# Mutations in a minibinder against the Aeromicrobium mini-circle protein

The target was the mini-circle protein from Aeromicrobium.

Target sequence: MVRTDTPPAGDERSVQMQMLEYVQQTALFKVRGLSQELARTAPVATSPLTNPASLLNHLRWNEHYWIEVVTLGGDDRAPWSAEHPDGELEAGLTVPIEEIIDGYSEQVQLTRTLLADLDFDAETEKPLKDFHPTVRWVVAHLIEETARHNGHLDLLREMADGSVGD

Starting binder: SDDDDDEEVLELYRFLKFFSPFPSEESQELQEMARKILRRRANGDDDDEDAYEEFIEFFDEYFDDVFLGSQ

Here is the predicted structure of the unmutated complex.
Amino acid sequence: MVRTDTPPAGDERSVQMQMLEYVQQTALFKVRGLSQELARTAPVATSPLTNPASLLNHLRWNEHYWIEVVTLGGDDRAPWSAEHPDGELEAGLTVPIEEIIDGYSEQVQLTRTLLADLDFDAETEKPLKDFHPTVRWVVAHLIEETARHNGHLDLLREMADGSVGD
Amino acid sequence: SDDDDDEEVLELYRFLKFFSPFPSEESQELQEMARKILRRRANGDDDDEDAYEEFIEFFDEYFDDVFLGSQ
């Protein structure tokens, strides 16, 4: 895994895209190397979906939602239904960890490819109620969401096998 | 239709889950309301139109406060 610290200078797009890449690679770093058993281990018994595999899969579908569905107006391909409204998290308990890692990695590449063709001042195709966020806001939100869950992954990884670090 | 209502509740639930990494008390309450509506329908229980309408009204107020109050 290659992580590059955010450069101290550059235009807005370059800075935000490098921050996004950094938090995405951090998420991968925290999950890679876990056994299948440890990747599904939830240290809080009442929160069985709070485990590394489920959280990484959640991050995959979070990017899909904001980029492919909200920004570009595409179909939602996530494993959600009225019967399984937390289906993306539940998949972490059944899908092999290597497929979850590969799926997240594929989404990261797709996100980068799709954003490369978008103006940061452009509005999303799909509104949130009557409000169209900008692409800039979507990128900032992905950074925030991923960084927040990286904090959760830090603790889950440490509790699972004692691993520490960024 | 019932399918359209399920899609709307699920869509708003997705938004709540993906919008707020720091879920406020209001967001948490909305998420629980949505889960209850979806759980009842998945179990084949009777539709609760009052619960659906209450959820939509609360979501609209929440959304307006978050975005209109920050404009």

All structures and outcomes described here were computed, so they are plausible predictions that no measurement has verified.

1. For F67→E, predicted binding was steady, and the starting design remained the current lead. In binder helix 3, F67 had rested against target F131. Glutamate gave that up and sat near the like-charged target D130, which suggested that the aromatic contact contributed little.

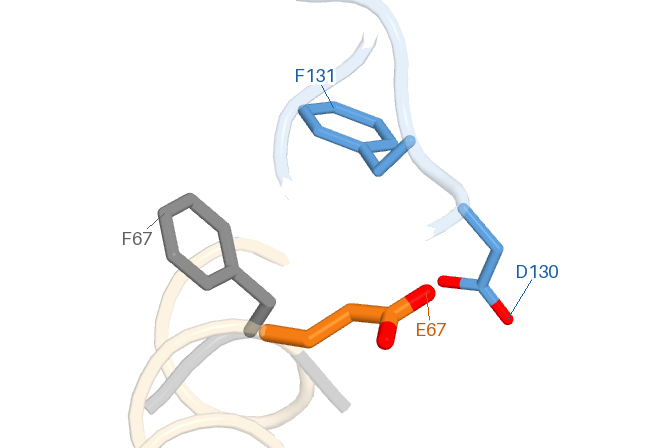
F67→E, with the old side chain gray, the new one orange, and target D130 and F131 blue. In every panel, a dashed line is a polar contact in that particular model; the text counts only contacts that most of the models share.

2. Swapping in R14→Q gave a much stronger predicted binder, which became the current lead. In helix 1, arginine had lain against target W80 and formed a salt bridge with target D76. Glutamine kept the W80 contact and hydrogen-bonded to the backbone of target P85 instead. Binder L10 and K17 gained contacts with target A82 and H58, respectively, while binder D64 lost its salt bridge to target K129. A shorter, neutral side chain may have let the helix settle better against this target loop.

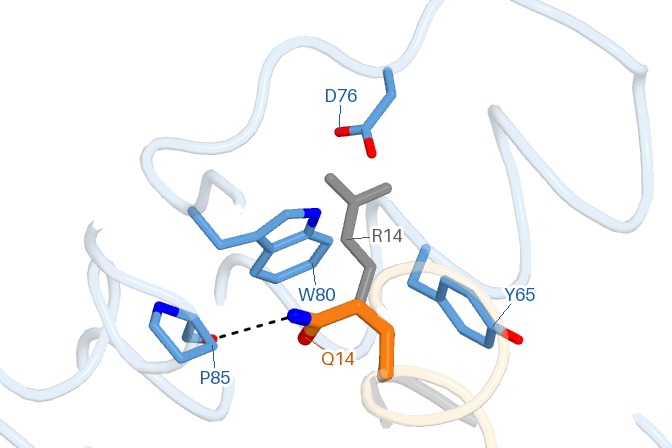
R14→Q among target Y65, D76, W80 and P85.

3. Together, D6→V, Q14→R and A42→L were predicted to reduce affinity sharply compared with the current lead. Binder position 6 still only grazed target A82, and position 42, in helix 2, still met target E83. Arginine recovered the salt bridge to target D76 but lost the hydrogen bond to target P85, and binder K17 left target H58. The reversion was the likeliest cause, although this variant did not isolate it.

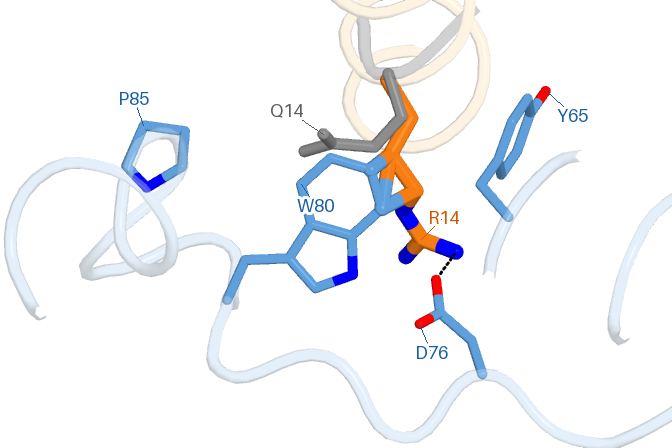
Q14→R with target Y65, D76, W80 and P85.

4. The E11→M variant lost predicted affinity. In helix 1, glutamate had just reached target K126, whereas methionine leaned on target Y65. Farther along, binder P21 lost contact with target E145, and binder F22 with target R148. The new hydrophobic contact may have come at the cost of seating the binder's loop.

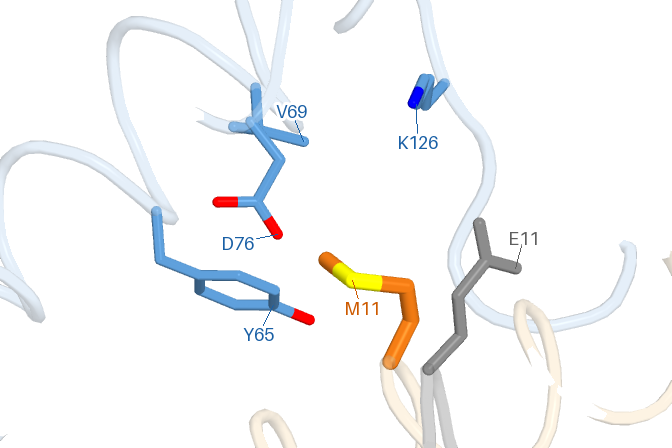
E11→M beside target Y65, V69, D76 and K126.

5. The F15→I and F63→S variant was expected to leave the binder just as able to bind, and was not kept. In helix 1, isoleucine held target L128 but lost target W66. In helix 3, serine held target K129 but lost L128, which binder F67 now touched. Neither ring seemed essential, perhaps because neighbours compensated.

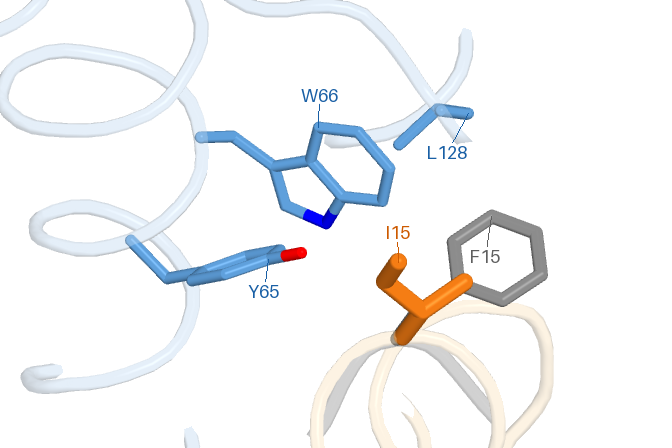
F15→I near target Y65, W66 and L128.

6. For P21→V, computed binding was far lower. Proline, in the loop after binder helix 1, had nestled against target E145, R148 and H149. Valine kept H149 but otherwise met target L55 and H58, and binder F22 came away from R148. Proline's constrained backbone probably helped hold the loop against the target helix.

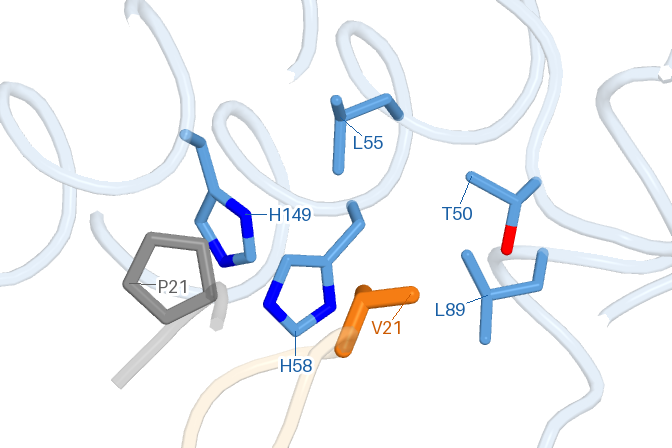
P21→V, with the old binder overlaid on the new pose, near target T50, L55, H58, L89 and H149.

7. With F63→S swapped in alone, the binder was predicted to bind much like the current lead, which stayed in place. The ring's contacts with target L128 and K129 gave way to a hydrogen bond to K129. Binder F67 again reached L128, and binder F19 gained a backbone hydrogen bond with target H141, plausibly offsetting the loss.

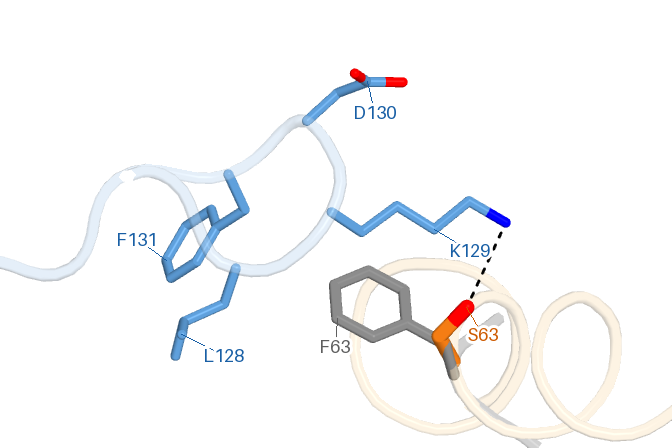
F63→S alongside target L128, K129, D130 and F131.

8. Q14→R with P21→S was predicted to reduce affinity greatly relative to the current lead. The binder could not be placed reliably, so there were no new contacts to interpret. The pair removed both the glutamine that bonded to target P85 and the proline seated on target E145, R148 and H149. Either loss could have mattered.

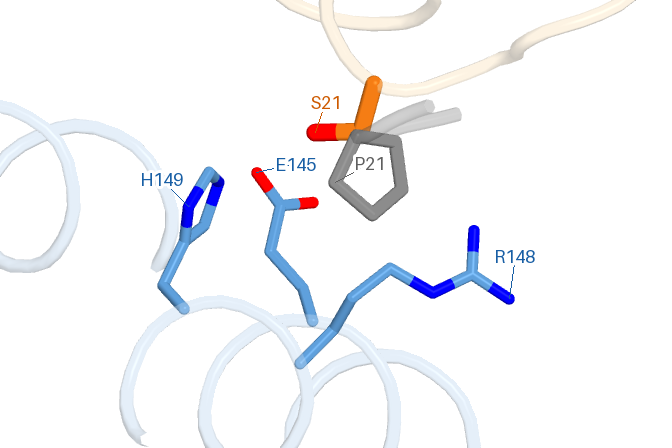
P21→S, overlaid on the earlier design's pose, with target E145, R148 and H149.

9. The Q14→N variant kept its modelled affinity without replacing the current lead. Asparagine still touched target W80 but made no hydrogen bond to target P85. Binder F15 gained target F131, and binder L10 lost target A82. Glutamine's advantage over arginine therefore probably lay more in size or neutrality than in that hydrogen bond.

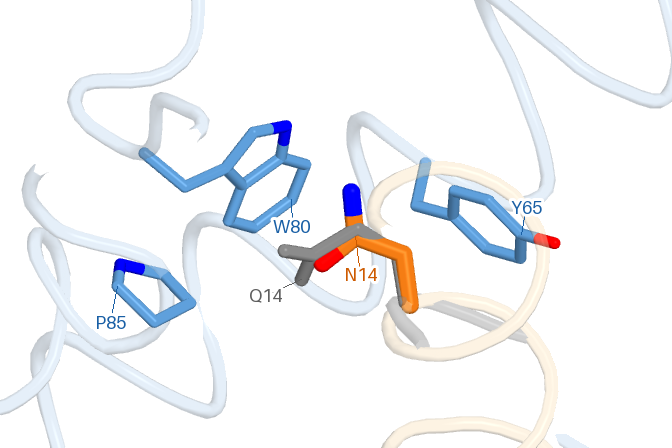
Q14→N with target Y65, W80 and P85.

10. The L10→M variant was expected to leave the binder less able to bind. In helix 1, leucine had fitted against target S81, A82 and P85, and methionine lost the A82 contact. A branched side chain apparently filled this bend in the target loop better than a flexible, linear one.

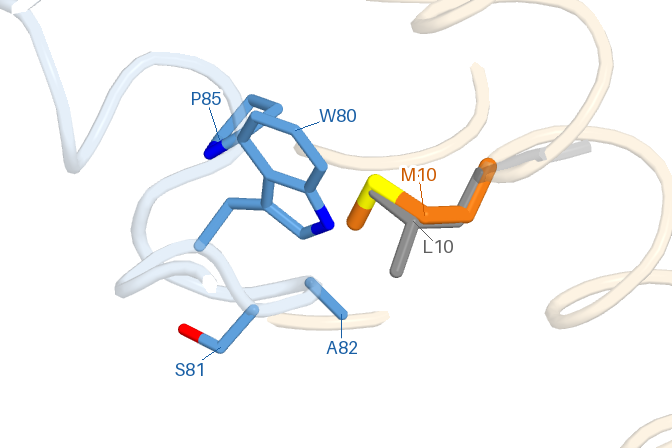
L10→M against target W80, S81, A82 and P85.

11. For P21→N, predicted binding was far lower. No dependable pose emerged to show what replaced proline's contacts with target E145, R148 and H149. With a polar and a hydrophobic replacement both faring badly, the loop seemed to depend on proline's shape and rigidity.

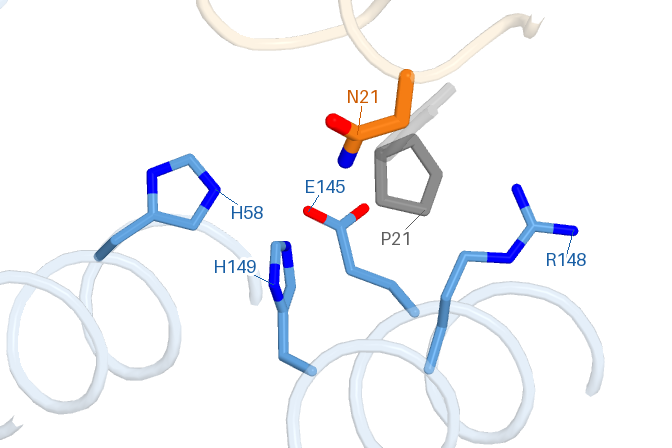
P21→N, overlaid on the earlier design's pose, with target H58, E145, R148 and H149.

12. Swapping in F15→V and F18→T left predicted binding about level with the current lead, and the pair was not kept. Valine retained target W66 but lost target L128. In helix 1, F18 had sat among target H58, W61, N62, Y65, W66 and W80, whereas threonine touched target H141 and hydrogen-bonded to target E145 and R148. The pose shifted, with binder F19 moving from target W137 to R148 and binder P21 from E145 to target H152. New polar contacts may have made up for the missing ring.

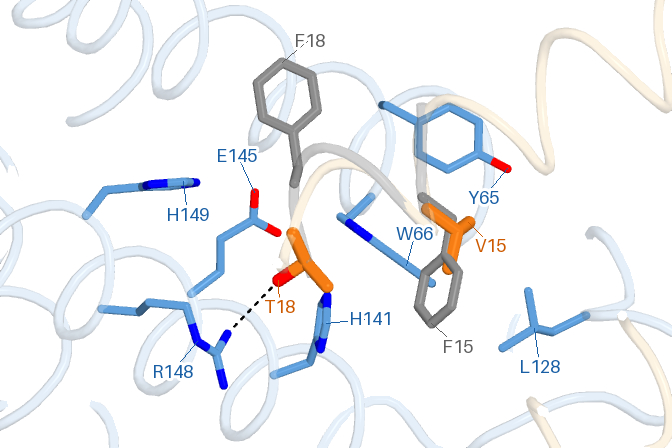
F18→T and F15→V, with the old binder overlaid on the new pose, near target W66, L128, H141, E145 and R148.

13. Q14→I, K17→M and L38→Y, compared with the current lead, were predicted to reduce affinity severely. No trustworthy pose was found. In helix 1, K17 had formed salt bridges with target D86 and E88 and, like Q14, hydrogen-bonded to the backbone of target P85. Hydrophobic side chains could do neither. Tyrosine also added bulk in helix 2, where L38 had met target A82 and P85, so no single mutation could be blamed.

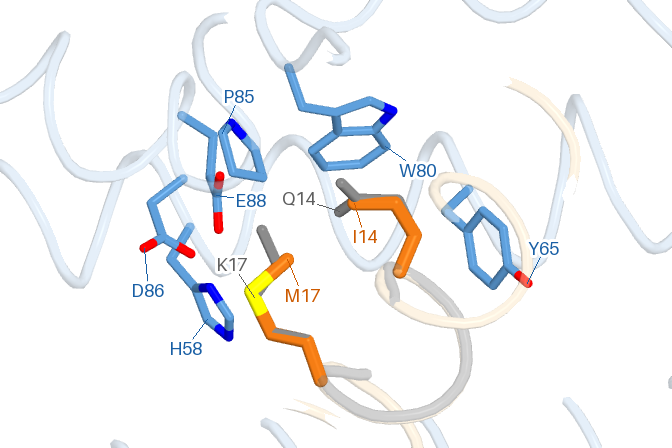
K17→M and Q14→I amid target H58, Y65, W80, P85, D86 and E88.

14. The L10→K and F19→D variant lost a great deal of predicted affinity, and its placement was uncertain. Both mutations put charges on hydrophobic positions in helix 1, where L10 had touched target S81, A82 and P85, and F19 had touched target W137. The cost of burying either charge was a plausible explanation.

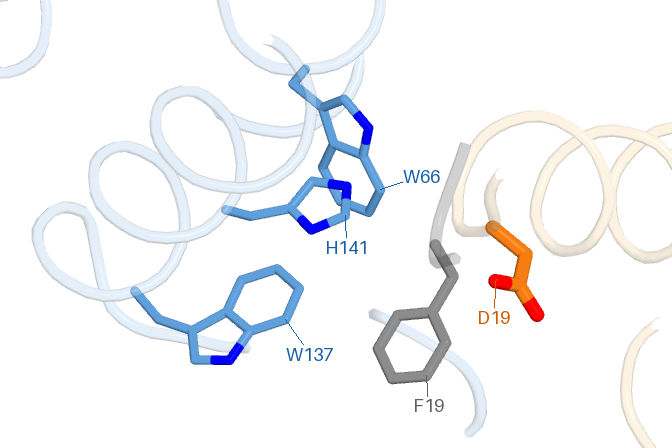
F19→D near target W66, W137 and H141.

15. The F18→N and F22→D variant was expected to leave the binder better able to bind, and became the current lead. Asparagine gave up most of the ring's packing but kept target Y65 and hydrogen-bonded to target N62. Its backbone bonded to target N62 and W66 as well as the earlier partner, H141. In the binder loop, aspartate lost phenylalanine's contact with target H152 but stayed against target R148 and added a salt bridge to it. Binder K17 moved from target H58 to W80, binder F19 gained a backbone bond to H141, and binder P21 reached target E144. Better polar pairing probably helped, though neither mutation was tested alone.

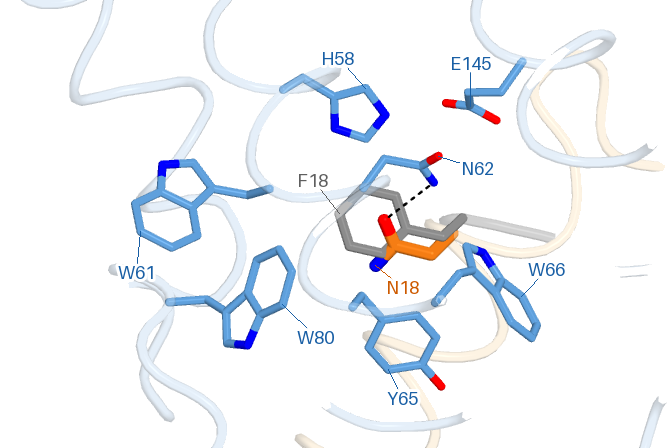
F18→N among target H58, W61, N62, Y65, W66, W80 and E145.

16. For D4→E, D6→I and F67→M together, computed binding was higher, and this variant became the current lead. In helix 1, position 4 made no consistent contact before or after, and position 6 still only brushed target A82. In helix 3, methionine traded the ring's packing against target F131 for light contact with target L128 and F131. These contacts did not explain the gain.

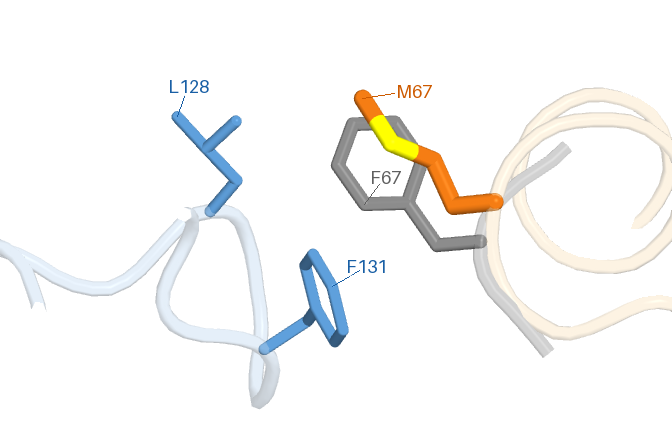
F67→M beside target L128 and F131.

The best design carried D4→E, D6→I, R14→Q, F18→N, F22→D and F67→M. It was predicted to bind far better than the starting design, with a confidently modelled interface.

Final binder: SDDEDIEEVLELYQFLKNFSPDPSEESQELQEMARKILRRRANGDDDDEDAYEEFIEFFDEYFDDVMLGSQ

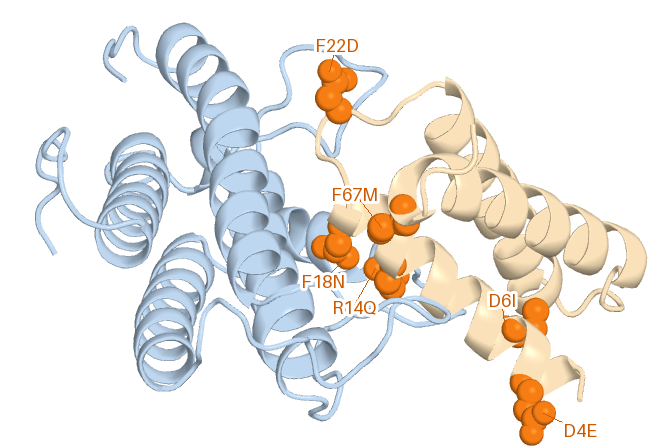
The whole final complex, with the target pale blue, the binder pale orange and side chains that differ from the start as orange spheres.

The predictions favored an interface carried by binder helix 1 and the loop after it. Against the target loop from W80 to E88, that meant leucine at binder position 10 and a neutral amide at 14. Binder Y13 and K17 supplied partners for that loop's acidic residues, though Y13 was never varied and K17 never alone. Farther on, the favored arrangement had binder F19 against target W66 and W137, proline at 21, and asparagine at 18 together with aspartate at 22, facing target N62 and R148, respectively. Binder positions 15, 63 and 67 tolerated losing their rings.

The predictions argued against replacing binder P21, against arginine at 14, and against methionine at 10 or 11. On the less direct evidence of combined mutations, they also disfavored charges at 10 and 19 and hydrophobic side chains at 14 and 17.